# Side-chain swaps in a minibinder against a nucleotidyltransferase domain-containing protein

The target is a nucleotidyltransferase domain-containing protein: MLNNRWVDRMMRIREIKKIAGELKKIKEIKAVYLFGSYAMGTATPMSDIDVCVVVERDISDDKKADIVSLSSDRIDVSMFWDLPIFIRHRVLKDGKILFERDEGFLNSVRVLTLREYFDFKPMIERFSEVYFGDKEWIERR

The starting binder is a minibinder of 67 residues: MEVTEEDKEIVKSLKQLAKRQGITKEIPEDQLVFAAKMYKVLVAVDGDSPFIKRFILKFLLNNLLAQ

Structure prediction before any mutation:
Amino acid sequence: MLNNRWVDRMMRIREIKKIAGELKKIKEIKAVYLFGSYAMGTATPMSDIDVCVVVERDISDDKKADIVSLSSDRIDVSMFWDLPIFIRHRVLKDGKILFERDEGFLNSVRVLTLREYFDFKPMIERFSEVYFGDKEWIERR
Amino acid sequence: MEVTEEDKEIVKSLKQLAKRQGITKEIPEDQLVFAAKMYKVLVAVDGDSPFIKRFILKFLLNNLLAQ
């Protein structure tokens, strides 16, 4: 277990670096984020590595399929624009950037996502307050 | 608050996902039920495709574990 934890951690780091390097070869990709359990500090050796790819919204279906096909048994490659709004918000807020290519574009993505999130947020806060007595449950983590 | 049969099925899905992820931390049942009710709200807002449902389930589990 203890020796396997060290080996598993080293392999996860190598896998993350490898997928980031492969994605960096695709010029349409504006940024890549690590998100989910590995970004939140809740990952186990059994956890999938969640990687989010930021592209222009009008990317072709063929190119999208090429990017998603880089997924493996342990690595989930997701397109940012296909994720639910509350997850897109958390990717930008709490995700760990692996690389970025275009700061101006990413700033526009952040602004757009924040606007959509604020349209979404009041509904989730009302639900959280009614059921948990805590309107910030989903954001607090 | 009422625990429905749908809530129970979602709680079962959360537990199965935790097991597949190797998570041994015990999650209080009332927290799992609250996550199940949140799941239904998020599916209603963001859509019910299998891919969206999977991401919502993973998100809720991570949120429970970060508590």

Every structure here is computed, and everything said about binding is inferred from those predictions, with nothing measured.

1. We begin with A66L, at the end of the binder's third helix, and the variant ranks lower than the starting design. The alanine rests against the target's R141. With leucine, the binder cannot be placed reliably on the target, so we have no new contacts to compare. A branched side chain may be awkward here, but that is only a guess. The starting design remains the running best.

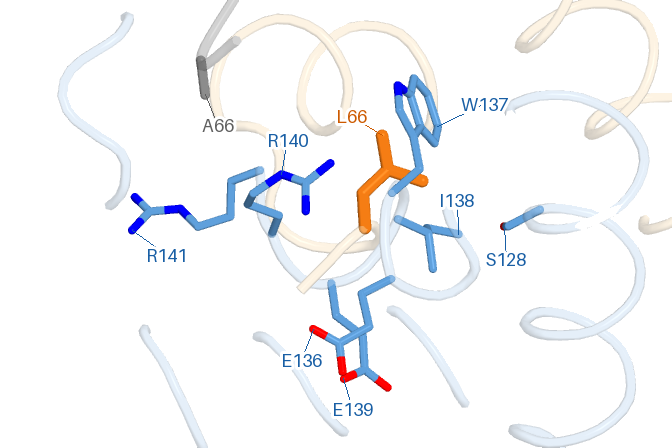
A66L is laid onto the earlier design's pose near target W137, R140 and R141, with the old side chain gray, the new one orange and the target's residues blue. Dashes in these pictures mark polar contacts in a single prediction; the description keeps to bonds found in a majority of the models.

2. Next comes G22H, in the loop after the binder's first helix, which is predicted to diminish binding. The glycine only grazes the target's T44 and M46, and the histidine variant has no dependable position on the target. Glycine takes little room and allows backbone angles that other residues resist, and either property could matter in this loop. We keep the glycine.

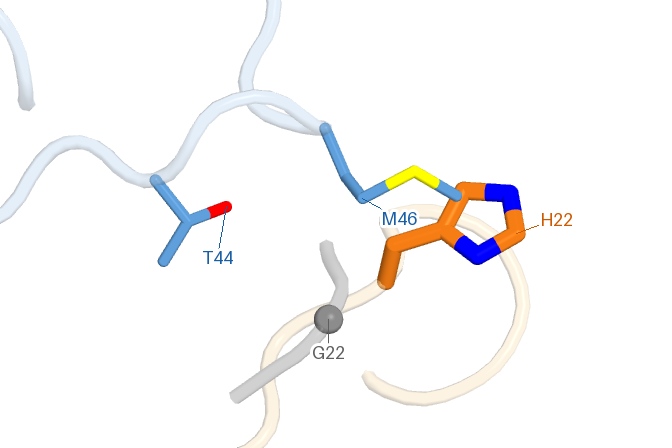
G22H is laid onto the earlier design's pose beside target T44 and M46.

3. At the same loop position, G22I ranks lower than the running best. Isoleucine might seem a natural partner for the target's hydrophobic M46, but again the modelled complex is too uncertain to read. Since a polar ring and a branched hydrocarbon both lose to glycine, the likelier issue is space or backbone shape, rather than polarity.

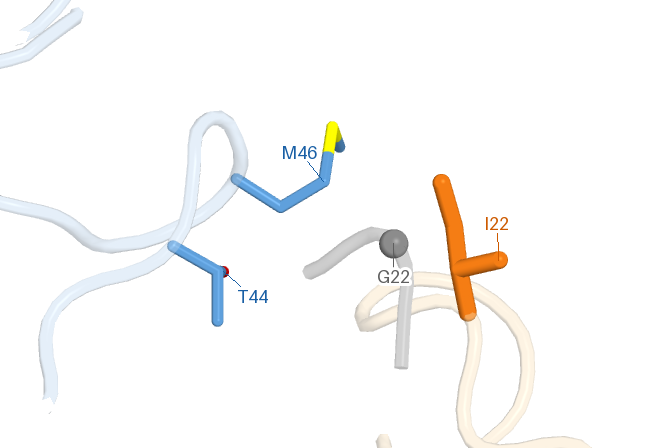
G22I is shown with target T44 and M46.

4. With F55R, in the binder's third helix, the design ranks far higher. The phenylalanine lies against the target's S78 and L83. Arginine keeps the L83 contact, adds the target's F35, and forms salt bridges with its D50 and D76. The gain plausibly comes from a side chain that suits both surfaces, with a hydrocarbon stem for the nonpolar residues and a positive tip for the acidic ones. Elsewhere, binder F51 meets target D82, while binder I56 and F59 lose touch with target F86. This variant becomes the running best.

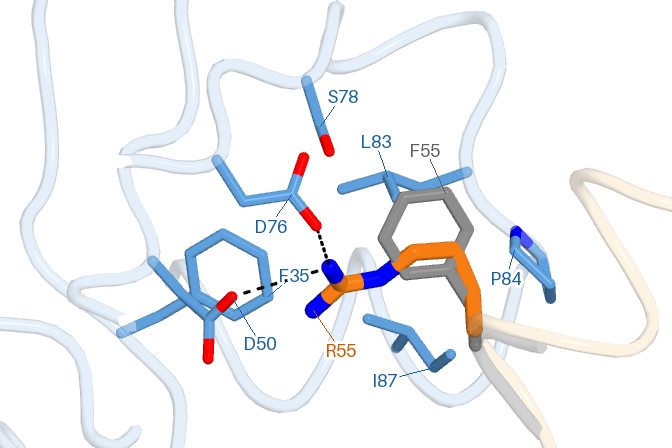
F55R is shown among target F35, D50, D76, S78 and L83.

5. Moving to the binder's second helix, we try F34A, and it is predicted to boost binding greatly. In the running best, the phenylalanine contacts the target's S128, F132 and W137, whereas alanine sits against Y131 and F132. The neighbors adjust too. Binder K37 shifts from target F127 to Y131, binder M38 trades target W137 for S128 and Y131, and binder A35 leaves W137. Removing the ring may let the helix settle more comfortably against a surface already crowded with aromatics. We carry A34 forward with R55.

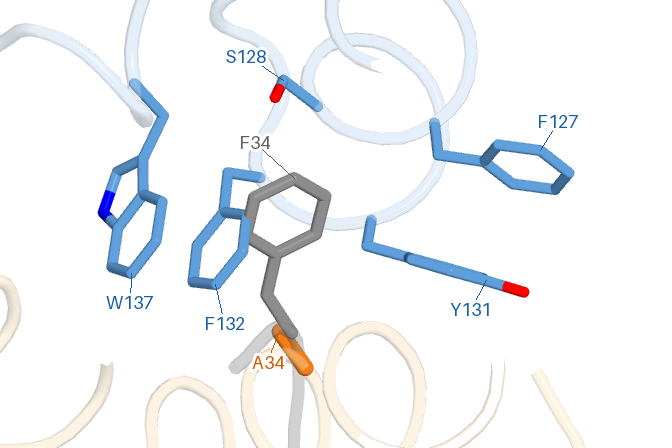
F34A is shown against target S128, Y131, F132 and W137.

6. Farther along that helix, L42R ranks far lower. The leucine nestles against the target's F86 and I124. Arginine retains both, reaches the target's F120, and even forms a salt bridge with its E139. Despite other small additions, binder A34 and M38 lose target Y131, and M38 also loses target F127. Placing a charge among hydrophobic groups and disturbing the helix's packing probably costs more than the salt bridge returns. Leucine stays.

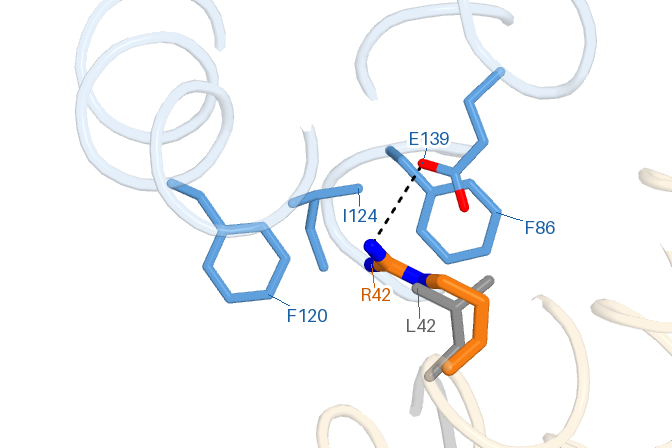
L42R is shown with target F86, F120, I124 and E139.

7. The swap F59Q, in the binder's third helix, leaves the ranking about where it is. Phenylalanine touches the target's F86, I87, R90 and I138, and glutamine holds on to only F86 and I87. Meanwhile, binder V45 picks up target F120, and binder D46 hydrogen-bonds to the backbone of target I85. These additions may offset the loss of the ring. The running best keeps F59.

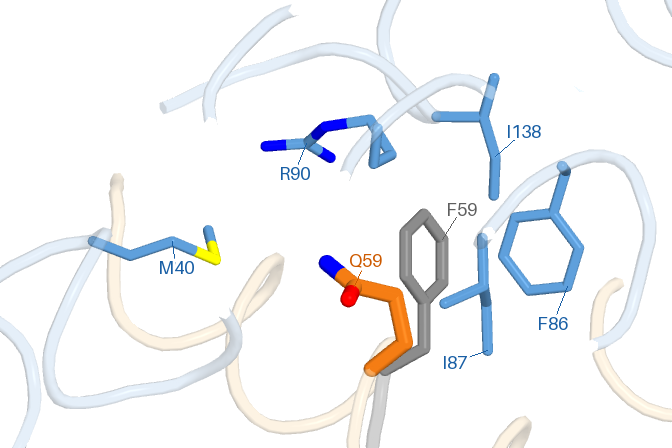
F59Q is shown among target F86, I87, R90 and I138.

8. This step makes D46S, at the end of the binder's second helix, and the design ranks higher. Aspartate and serine both lie against the target's P84. The differences are nearby: binder V45 gains target F120 and binder F51 gains target S78, while binder I52 leaves P84. A small, neutral side chain may be easier to accommodate beside proline than a carboxylate, which prefers to stay in water. S46 joins A34 and R55 in the running best.

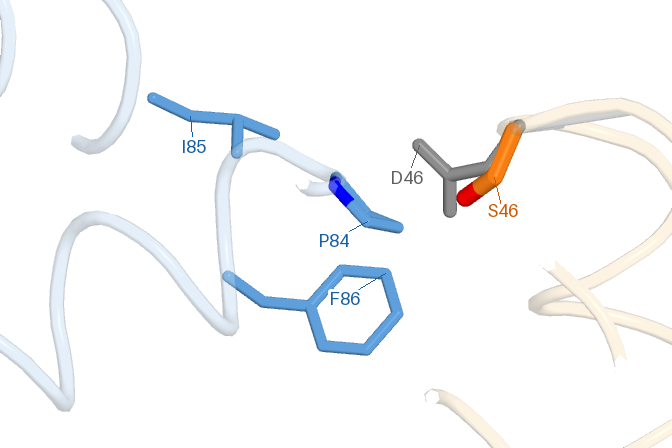
D46S is shown beside target P84, I85 and F86.

9. Earlier in the second helix, A35L makes little difference to predicted binding. Alanine just brushes the target's F132, while leucine is long enough to lean on both F132 and W137. However, binder M38 loses target I124, and binder N63 loses its hydrogen bond to the backbone of target I138. The local gain appears to be paid for elsewhere, and we stay with alanine.

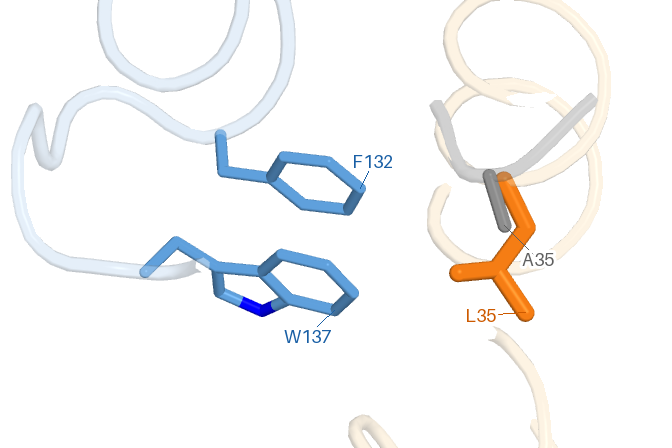
A35L is shown with target F132 and W137.

10. We return to binder position 46 with S46V, which is predicted to diminish binding. Valine keeps serine's contact with the target's P84 and adds F86, and binder I52 regains P84. Those added contacts do not explain the drop. Taken with the aspartate result, it suggests that removing charge is not sufficient, and that serine's small size or its hydroxyl matters. Serine is retained.

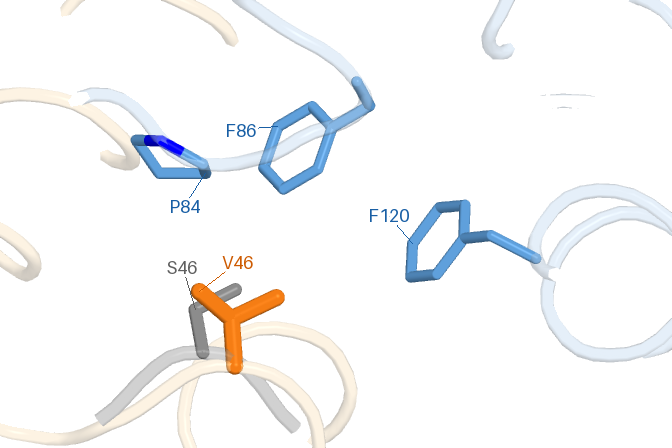
S46V is shown near target P84, F86 and F120.

11. With A66M, at the end of the third helix, the variant ranks about level with the running best. Alanine now contacts the target's R140, and methionine extends to M40 and R141 as well, while binder V45 loses target F120. Because methionine is tolerated, size alone cannot explain the earlier leucine result. Its flexibility may help, but the two swaps are made in different designs, so the comparison is loose. We keep A66.

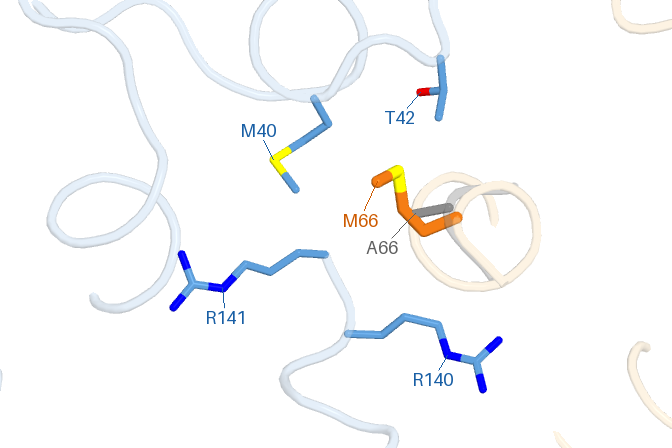
A66M is shown with target M40, T42, R140 and R141.

12. Now A34Y puts an aromatic ring back in the second helix, and it ranks lower. Where alanine fits against the target's Y131 and F132, tyrosine only skims F132. Binder A35, L42 and I52 gain contacts, but binder M38, V45 and N63 lose the target's Y131, F120 and W137, respectively. Both phenylalanine and tyrosine trail alanine here, which supports the idea that a large ring interferes with how this helix sits. A34 remains.

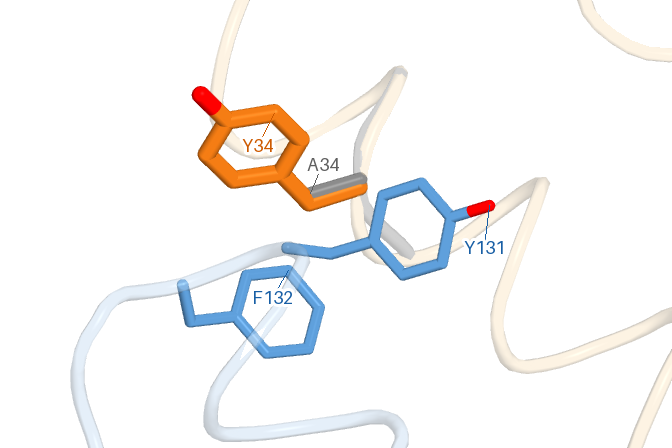
A34Y is shown against target Y131 and F132.

13. In the loop after the binder's first helix, I23H leaves predicted binding essentially unchanged. Isoleucine makes only glancing contact with the target's T42 and T44. Histidine rests more fully on T44, while binder V45 slips off target F120. This position seems more accommodating than the neighboring glycine, perhaps because it already houses a sizable side chain. The swap is not carried forward.

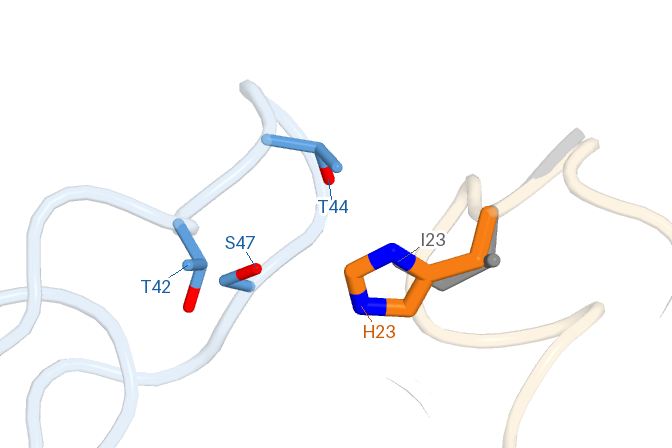
I23H is shown near target T42, T44 and S47.

14. At the end of the first helix, Q21I ranks about the same as the running best. Glutamine lies against the target's S47, and its backbone hydrogen-bonds to the target's T44. Isoleucine preserves both interactions and adds target M46. A bond made through the backbone can survive a change of side chain, which may explain the tolerance. We keep glutamine.

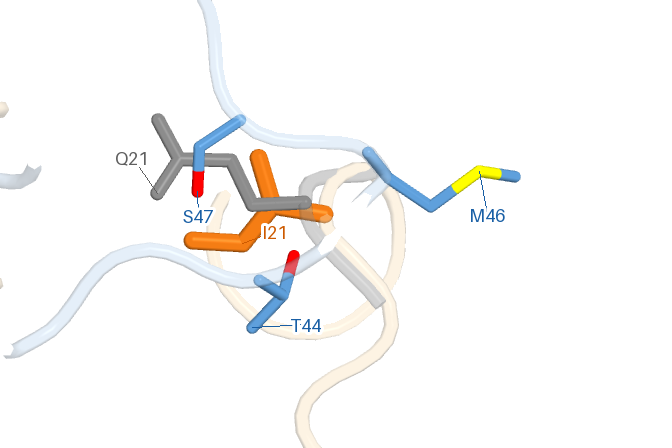
Q21I is shown beside target T44, M46 and S47.

15. The swap Q31M, early in the second helix, is predicted neither to boost nor to diminish binding appreciably. Glutamine contacts the target's F132, and methionine reaches both F132 and W137. Methionine generally pairs well with aromatic rings, so the contacts do not tell us why it brings no benefit. The running best is unchanged.

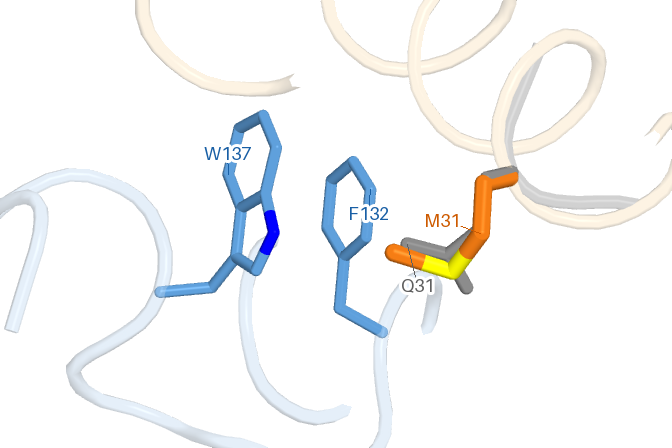
Q31M is shown with target F132 and W137.

16. With R54Y, in the third helix, the ranking holds roughly steady. Arginine forms a salt bridge with the target's D76, and tyrosine replaces it with hydrogen bonds to the target's D48 and D76. Binder V45 and F51 lose target F120 and S78, respectively. Apparently a neutral hydrogen-bond donor can stand in for a positive charge at this spot on the acidic patch. R54 stays.

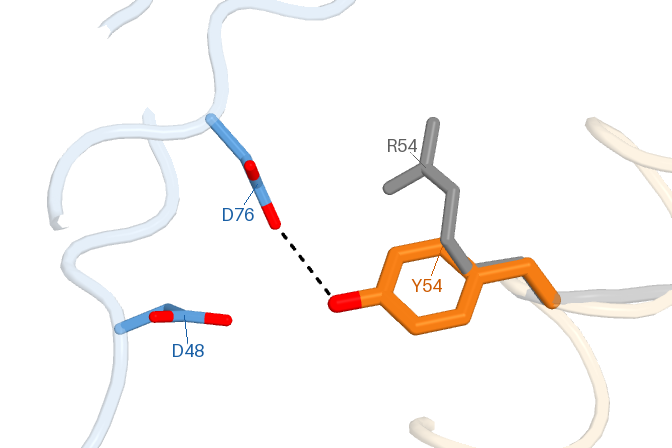
R54Y is shown beside target D48 and D76.

17. Near the start of the third helix, F51M ranks on a par with the running best. Phenylalanine spans the target's S78, D82 and L83, while methionine touches only D82, and binder V45 loses target F120. In return, binder R55 presses against target D50 and D76 and hydrogen-bonds to the backbone of D76. That closer engagement may compensate for the missing ring. We keep F51.

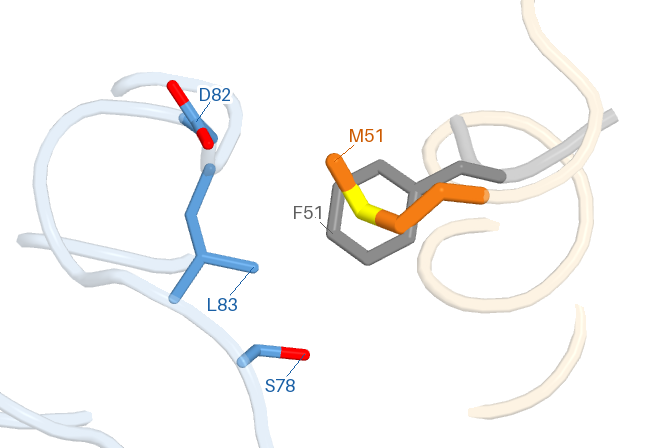
F51M is shown with target S78, D82 and L83.

The best design overall carries F34A, D46S and F55R, ranks far higher than the start, and has a confidently predicted interface: MEVTEEDKEIVKSLKQLAKRQGITKEIPEDQLVAAAKMYKVLVAVSGDSPFIKRRILKFLLNNLLAQ

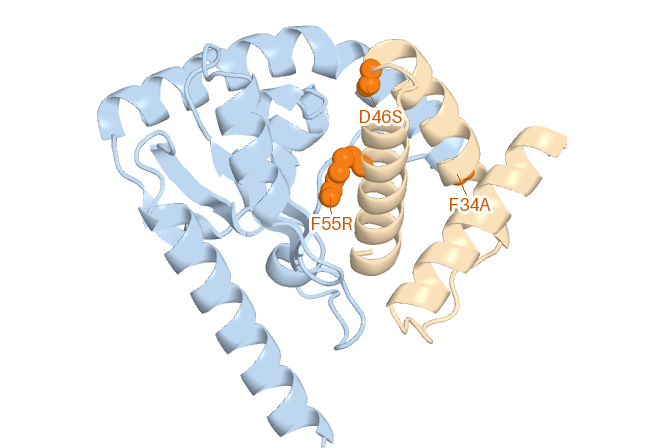
The whole final complex is shown with the target pale blue, the binder pale orange and the side chains that differ from the start as orange spheres.

So what does this target want from a binder? At its acidic patch, D48, D50 and D76, the predictions favor long, positive side chains on the binder's third helix. The clearest case is binder R55, which combines salt bridges with packing against target F35 and L83. Binder R54 and K58 join that network, although tyrosine does about as well at 54.

Along the target's hydrophobic face, from F86 and F120 to Y131 and F132, the predictions favor nonpolar side chains that fit without crowding. The binder's second helix supplies M38, V41, L42 and V45, flanked by two small residues: alanine at 34, facing the aromatic rings, and serine at 46, beside target P84. On the third helix, binder I56 and F59 cover target F86, while binder L60, N63 and L64 gather around target W137. Of these, the roles of binder positions 38, 41, 45, 56, 60, 63 and 64, like that of K58, rest on modelled contacts alone.

On the binder, the predictions argue against an aromatic ring at 34, arginine at 42, aspartate or valine at 46, and, with less structural evidence, a bulky replacement for G22 or leucine at 66. Positions 21, 23, 31, 35, 51 and 59 accept the alternatives tried, with no clear gain. Extra contacts alone are a poor guide: the predictions favor positive charge at the acidic patch, uncharged packing on the hydrophobic face, and small side chains at binder positions 34 and 46.